# A minibinder against an archaeal rubrerythrin domain protein

The target is an archaeal protein containing a rubrerythrin diiron-binding domain. The binding site is mostly helical, with hydrophobic side chains lying among charged ones and a few loop residues at its margins. The binder has 67 residues and meets this surface mainly through its N-terminal loop, helix 1 and helix 2.

Target sequence: MNMDSSSGKSSLSGREFGKVREDILRKTIRMKEKIGNRYNLMSQESNMDNVKSILRNLAQQELEDKALIEKLIKAGKTAYNTPISDVRDYEMLDHLISDDLEHVSANDLNGVLLSAIKTTKDLHNLLELMSKEYTEPEISGVLNMLAQHELRNKGKIEELYEEFVNKNYW

Starting binder: NSSSSSDFRLIPAIELLIDALKFLRSSGSDPNSEPFKKAKAIIRRMIDRLGGNSPITKALREELDSI

Predicted complex (target, then binder):
């Protein structure tokens, strides 16, 4: 018996996209939690106060993002699209990031920050690309919102890198 | 499995992007379109940055290839 008749298709599209939207948000929460926890561990492993402070700031950034996304899930689809109108990619440090970045210890903050900038740029670019390919506003909207969040995070990491470099220069 | 600092950000990012691409395909997107091929290629380069032949890297490659 075919139970997927026409009456459910428009409602199922909204319900099905709501389910996909929630799944994307929950996977993003999981990502932010893993990254934030890793930054906290690296902070505990470092012997330098300035490195510990920067790593804790990075962890806090990820955990704040997690909390915001948890609020979006609780609010449902009525709050899925909050535009971020002034976020831009100034690419201040893009000449320093490459596909050949080497793995570094928690005590090599320079490499950690450049790797984070590279990953947030890649994630932003791909989320933005995918958001343009979805026609359903609930999915396109959440992907675009996440893309803008990653771009804002890239900017914050770039500021921390500049502070680190300038503090140790001269 | 592989390098420490890059892996902890890359793996969850790749997992998220693979799921988004799977849904894009199931929504009727043409896998031969330029945007779809570009997205798949970018995800593959992210997987390649993990390096090695660890079980997670192989699983991610297989999952991407199935899309």
């Amino acid at each position: 018996m075919n139970m997927d008749s026409s009456s459910g298709k428009s409602s199922l599209s909204g319900r099905e996209f709501g389910k996909v939207r929630e799944d994307i948000l929950r996977k993003t929460i999981r990502m932010k939690e893993k990254i934030g926890n890793r930054y906290n561990l690296m902070s505990q492993e470092s012997n330098m106060d300035n490195v510990k402070s920067i790593l804790r700031n990075l962890a806090q950034q990820e955990l704040e993002d997690k909390a915001l996304i948890e609020k979006l899930i609780k609010a449902g689809k009525t709050a899925y699209n909050t535009p971020i109108s002034d976020v831009r990619d100034y690419e201040m440090l893009d000449h320093l990031i490459s596909d050949d970045l080497e793995h570094v210890s928690a005590n090599d903050l320079n490499g950690v920050l450049l790797s984070a900038i590279k990953t947030t740029k890649d994630l932003h670019n791909l989320l933005e690309l995918m958001s343009k390919e979805y026609t359903e506003p609930e999915i396109s909207g959440v992907l675009n919102m996440l893309a803008q969040h990653e771009l804002r995070n890239k900017g914050k990491i770039e500021e921390l890198y500049e502070e680190f470099v300038n503090k140790n220069y001269w | 499995n592989s390098s420490s600092s890059s892996d902890f950000r890359l793996i969850p990012a790749i997992e998220l992007l693979i799921d988004a691409l799977k849904f894009l395909r199931s929504s009727g997107s043409d896998p031969n379109s330029e945007p779809f091929k570009k997205a798949k290629a970018i995800i593959r380069r992210m997987i390649d940055r993990l390096g090695g032949n660890s079980p997670i890297t192989k699983a991610l490659r297989e999952e991407l290839d199935s899309i």

All structures and outcomes here are predictions from modelling, and none has been checked by experiment. Each trial makes substitutions in the reference, the best binder so far, and is compared with it.

## Helix 1 and the N-terminal loop

Trial 1 makes L17F in helix 1, and predicted affinity is much lower. Binder Leu17 sits against a hydrophobic patch formed by target Leu123, Leu126 and Leu127. With phenylalanine there, no reliable binding mode emerges. A rigid aromatic ring probably fits poorly in a space that suits a smaller, branched side chain.

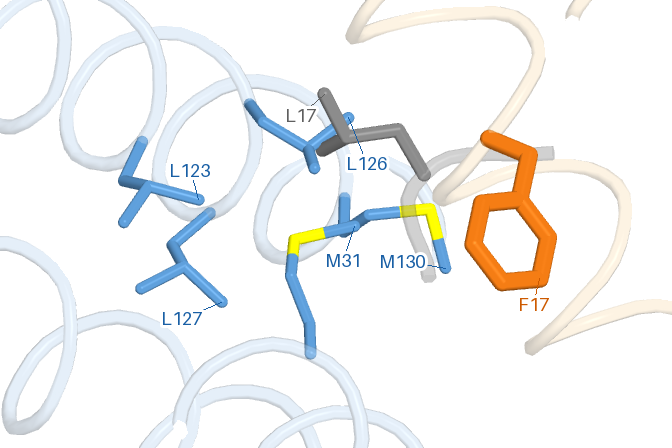
L17F beside target Met31, Leu123, Leu126, Leu127 and Met130, with the old side chain in gray, the new one in orange and target residues in blue. Here and below, any dashes link polar atoms that lie close in one sampled model; some don't hold up in repeat predictions, and the text doesn't count them.

Trial 2 pairs R9K with G51K, and predicted affinity falls sharply. Binder Arg9, in helix 1, lies against target Ile35, Ala116 and Thr119, hydrogen bonds to Tyr39 and forms a salt bridge with Glu62. Binder Gly51 is a loop residue with no consistent target contact. The variant cannot be placed with confidence. Lysine keeps the charge of arginine but offers fewer hydrogen-bond donors, while replacing glycine restricts the backbone, so either change could be responsible.

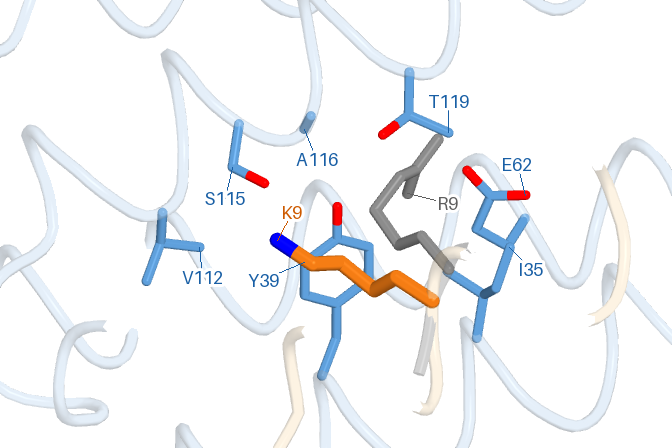
R9K laid onto the reference pose, with target Ile35, Tyr39, Glu62, Ala116 and Thr119.

Trial 3 combines S5R and R9P, giving far lower predicted affinity. Binder Ser5, in the N-terminal loop, only grazes target Val104, and the variant has no dependable pose. Proline at binder position 9 cannot pair with target Glu62 and lacks a backbone NH for helical hydrogen bonding. It is a plausible cause, although its effect is not separated from that of S5R.

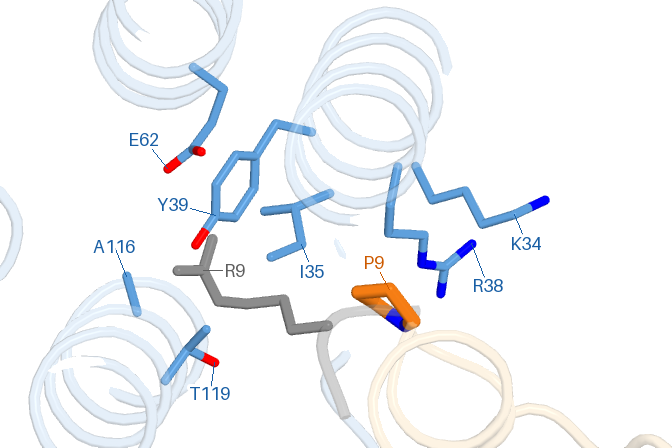
R9P with target Ile35, Arg38, Tyr39, Glu62, Ala116 and Thr119.

In trial 4, L16Y and A39F together lower predicted affinity greatly. Binder Leu16, in helix 1, lightly brushes target Ile24, Lys27, Thr28 and Leu123. Binder Ala39, in helix 2, makes similarly faint contact with target Leu126, Leu129 and Met130. The aromatic pair yields no trustworthy complex, which suggests that light contact need not mean there is room for a ring.

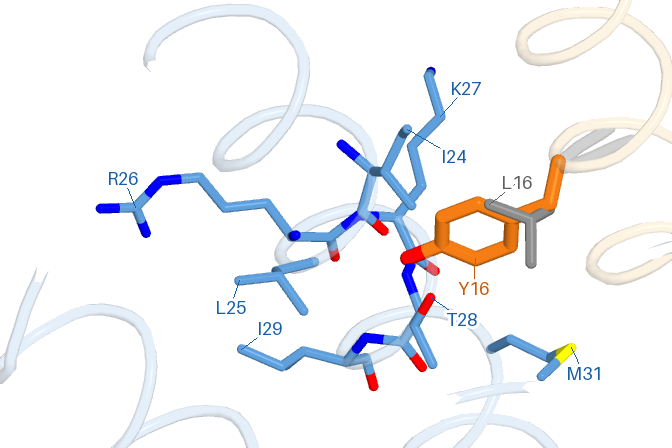
L16Y laid onto the reference pose, with target Ile24, Lys27, Thr28 and Met31.

Trial 5 brings together S5P, R9K and P35R, and predicted affinity is far below the reference. Binder Pro35, in helix 2, originally rests against target Glu133. Arginine there could complement the acid, and lysine at position 9 could still pair with target Glu62, but the modelled placement is too uncertain to show either. The contacts do not explain the loss.

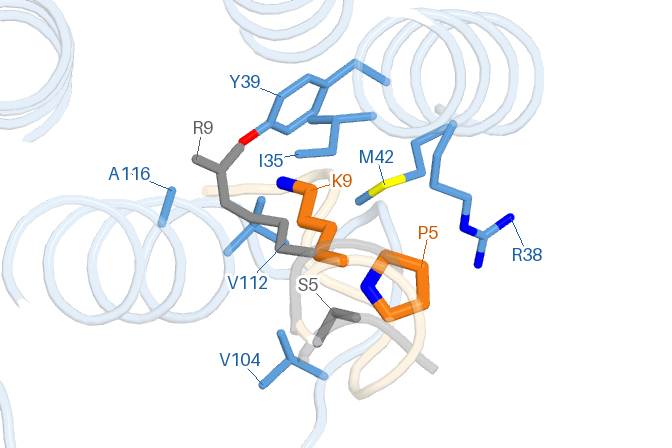
R9K and S5P laid onto the reference pose, with target Ile35, Arg38, Tyr39, Met42 and Val104.

Trial 6 makes S5P alone and leaves predicted affinity about the same. Like the serine, binder Pro5 skims target Val104, and it now brushes His103 too. Elsewhere, binder Asp7 gains a hydrogen bond to target Thr119 and binder Pro35 reaches target Leu129, with no net benefit. Proline by itself is tolerated in this loop, but it is not kept.

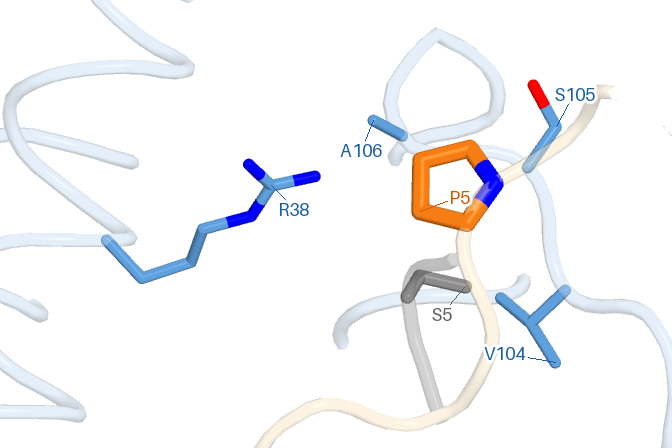
S5P with the old binder laid onto the new pose, near target Arg38, Val104, Ser105 and Ala106.

Trial 7 introduces L10M in helix 1, and predicted affinity is lower. Binder Leu10 has only marginal contact with target Thr119, yet the methionine variant has no well-defined pose. So little contact does not account for the result, and the leucine may instead support the binder's own fold. The starting design remains the reference.

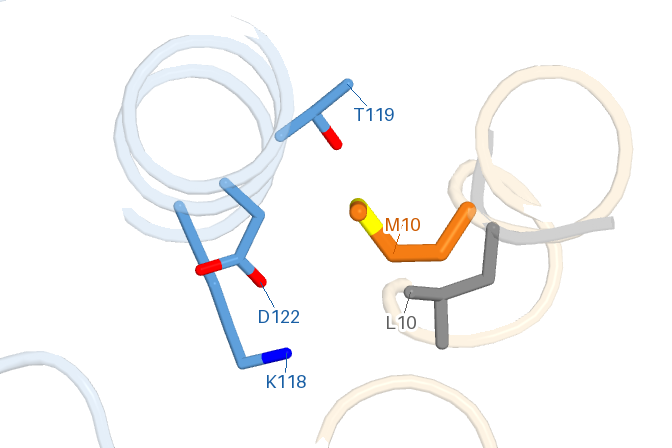
L10M with target Lys118, Thr119 and Asp122.

## Helix 2 and the far end of helix 1

Trial 8, A39S, gives higher predicted affinity. Binder Ser39 makes the same glancing contacts with target Leu126, Leu129 and Met130 as the alanine. The gains are in helix 1, where binder Leu16 now rests on target Lys27 and binder Phe23 reaches target Leu12. Serine stays small and may subtly alter how the helices settle, though its own contacts offer no explanation. A39S is carried forward.

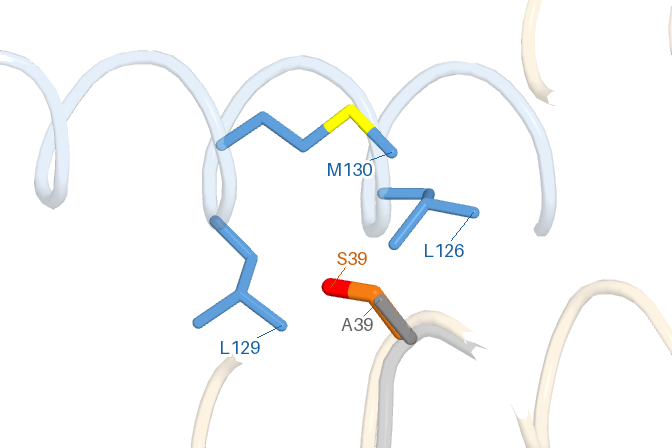
A39S with target Leu126, Leu129 and Met130.

In trial 9, F23L and I42M raise predicted affinity. Binder Phe23, in helix 1, spreads across target Leu12, Phe17, Val20, Tyr134 and Ile139, whereas leucine makes a more compact contact with target Val20 and Ile24. In helix 2, binder Met42 lies against target Leu126 just as the isoleucine does. Both substitutions preserve hydrophobic character and may improve the fit, but neither can be credited alone. Both join the reference.

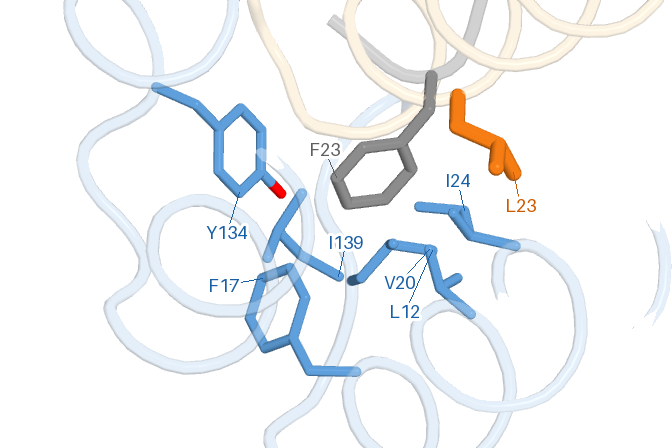
F23L with target Leu12, Phe17, Val20, Ile24, Tyr134 and Ile139.

Trial 10 combines L21Y, P35M and S39K, and predicted affinity drops steeply. In helix 1, binder Leu21 is seated against target Met130, which tyrosine only grazes. Binder Met35 keeps the proline's contact with target Glu133. Binder Lys39 presses more fully on target Leu126, Leu129 and Met130 than serine does and adds a salt bridge to Glu133. However, the pose shifts and binder Lys38 loses target Leu129. The larger side chains may displace the binder, at a cost the new salt bridge does not repay.

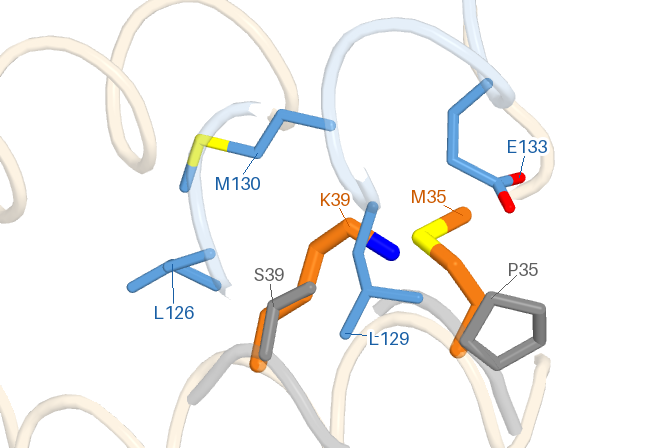
S39K and P35M with target Leu126, Leu129, Met130 and Glu133.

## Charged contacts along both helices

Trial 11 makes R9K and P35R, and predicted affinity is higher. Binder Lys9 keeps the arginine's contact with target Ile35 and its salt bridge to Glu62, trades Ala116 for Thr119, and adds a salt bridge to Glu150 and a hydrogen bond to Thr120. Binder Arg35 goes beyond the proline's contact with target Glu133, forming a salt bridge to it and lying along Leu129 and Lys132. Binder Ser33 also gains a hydrogen bond to target Glu133.

Both new side chains put positive charge beside target acids, a likely source of the gain, and both are kept. The same pair accompanies a large loss in trial 5, where S5P is present and A39S, F23L and I42M are absent. Its value therefore appears to depend on the surrounding sequence.

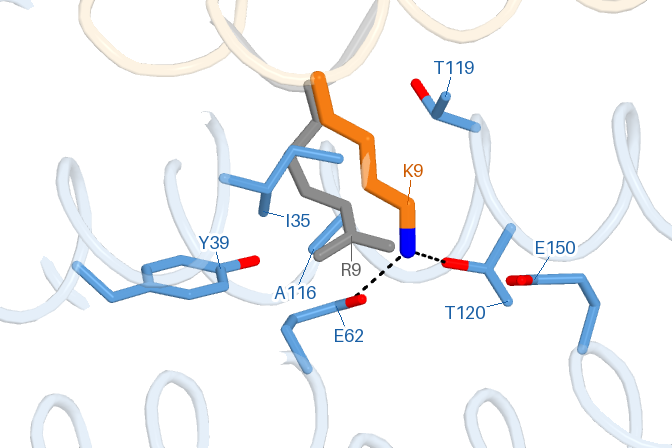
R9K with target Ile35, Tyr39, Glu62, Thr119, Thr120 and Glu150.

With L23A and R49L in trial 12, predicted affinity is much lower. In the current reference, binder Leu23 contacts target Val20, Ile24, Tyr134 and Ile139, with a backbone hydrogen bond to Tyr134. Binder Arg49, in helix 2, lies along target Lys118, hydrogen bonds to Thr119 and forms a salt bridge with Asp122. The variant has no credible pose. Alanine offers less hydrophobic surface and leucine cannot replace arginine's polar bonds, so either loss, or both, could matter.

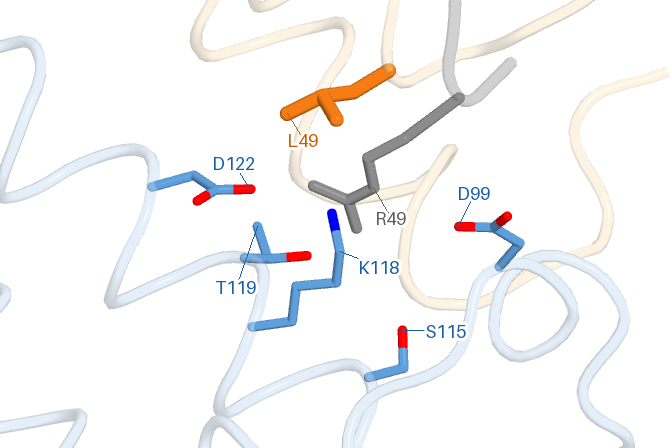
R49L with target Asp99, Ser115, Lys118, Thr119 and Asp122.

## The N-terminal loop and the length of helix 1

Trial 13 makes S4L, and predicted affinity is lower. Binder Ser4 has no lasting target contact, while Leu4 reaches target Met42 and forms a backbone-to-backbone hydrogen bond with Val104. The pose shifts, bringing binder Ala20, Leu23 and Arg35 against target Ile24, Asp23 and Tyr134, respectively. Meanwhile binder Leu17, Leu21 and Leu23 lose target Leu123, Met130 and Ile24, respectively. In this background, the new loop contacts seem to come at the expense of hydrophobic packing along helix 1.

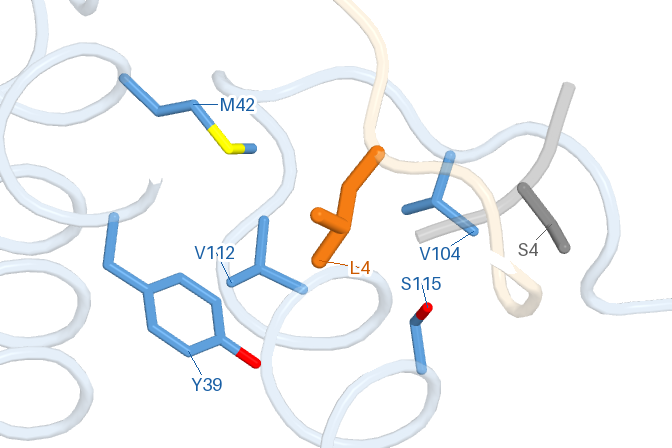
S4L with the old binder laid onto the new pose, near target Tyr39, Met42, Val104, Val112 and Ser115.

Trial 14 combines S4L with F8V and S27A, and predicted affinity rises. Here binder Leu4, like the serine, has no steady hold on the target. In the same loop, binder Val8 retains the phenylalanine's contacts with target Arg38, Tyr39 and Met42 and adds Ile35. In helix 1, binder Ala27 keeps the serine's contact with target Tyr134 and gains a backbone hydrogen bond to it, while binder Leu23 lets go of target Tyr134 and Val20. Binder Ser6 now lies against target Val104 and Ser105 and hydrogen bonds to the Val104 backbone.

The smaller valine may let the loop sit closer. Since S4L alone is unfavorable, the gain probably depends on F8V, S27A or the combination. All three are carried forward.

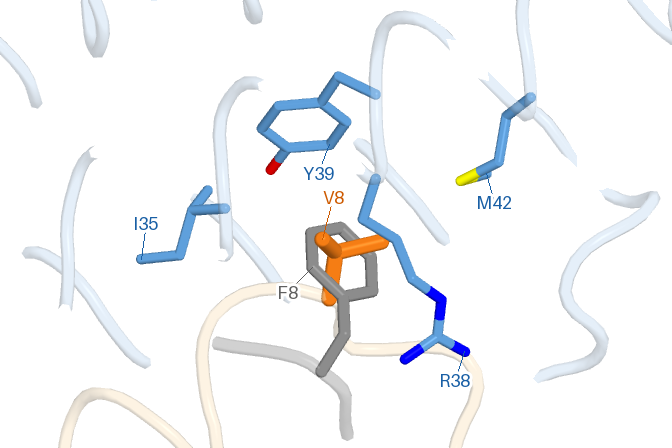
F8V with target Ile35, Arg38, Tyr39 and Met42.

Trial 15 makes S3I, S6E and A20I, with predicted affinity essentially unchanged. Binder position 3 swaps a faint contact with target His103 for one with Arg38. Binder Glu6 forms a salt bridge with target Arg38 but gives up the serine's hydrogen bond and its contacts with target Val104, Ser105 and Ala106. In helix 1, binder Ala20 only brushes target Met130, whereas isoleucine fits against Ile24, Met130 and Leu143. Binder Leu4 also gains target Asp108, and binder Pro12 loses target Met31. Gains and losses appear to cancel, and the reference stays.

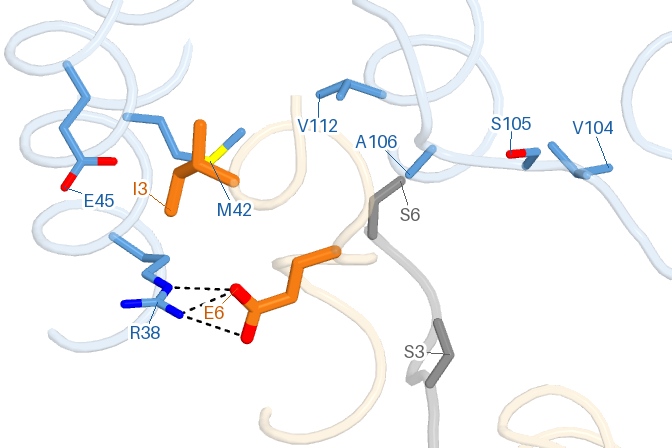
S6E and S3I with target Arg38, Met42, Val104, Ser105 and Ala106.

In trial 16, L4Y, L10T and A13Y give far lower predicted affinity. Binder position 4 remains without a stable contact, and Thr10 loses the leucine's light touch on target Thr119. In helix 1, binder Tyr13 extends from the alanine's partner, target Leu123, to Met31 and Leu126. The pose shifts: binder Glu15 gains target Lys27 and a salt bridge to Arg30, and binder Leu16 reaches target Met130, but binder Ser6 loses its hold on target Val104 and Ser105. The ring at position 13 may wedge helix 1 out of place, though losing Leu10 could also contribute.

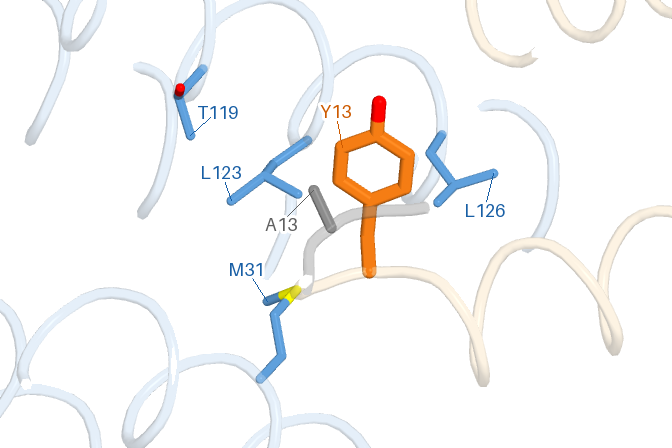
A13Y with target Met31, Thr119, Leu123 and Leu126.

## The overall complex

The best design is that of trial 14, carrying S4L, F8V, R9K, F23L, S27A, P35R, A39S and I42M. Its predicted affinity is far higher than that of the starting design, and its interface is modelled with confidence.

Final binder: NSSLSSDVKLIPAIELLIDALKLLRSAGSDPNSERFKKSKAMIRRMIDRLGGNSPITKALREELDSI

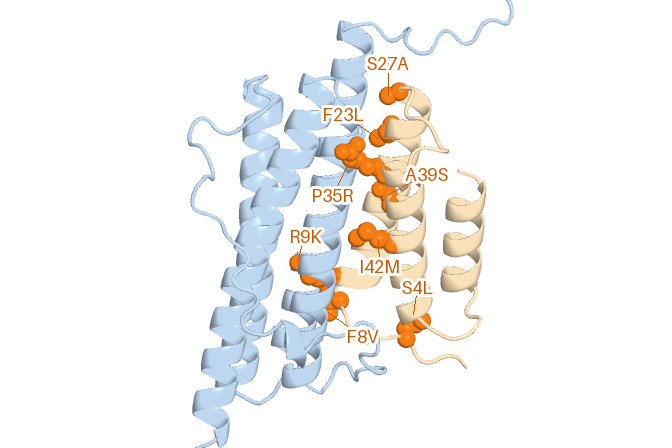
The final complex, with the target in pale blue, the binder in pale orange and side chains that differ from the start as orange spheres.

## What this target wants from a binder

The predictions favor a hydrophobic center built from aliphatic side chains of modest size. Binder Ala13 and Leu17 cover target Leu123, with Leu17, Met42 and Ile43 converging on target Leu126. Binder Leu21 and Leu24 meet target Met130, while binder Leu16 and Leu23 lie toward target Lys27. At the ends, binder Val8 fits against target Ile35 and Tyr39, Ser6 engages the target's Val104 loop, and Ala27 meets target Tyr134.

Around this center, the models favor complementary charge: binder Lys9 with target Glu62 and Glu150, Arg35 with target Glu133, and Arg49 with target Asp122. Binder Glu15 and Asp19 pair with target Lys34 and Lys27, although no trial varies them.

The predictions argue against phenylalanine at binder position 17 and for keeping Leu10. With less certainty, because the substitutions come in groups, they disfavor aromatic rings at positions 13, 16 and 21, large side chains at 39, proline at 9, and stripping the side-chain contacts from 23 and 49. A new contact is worth having only if the rest of the interface stays seated.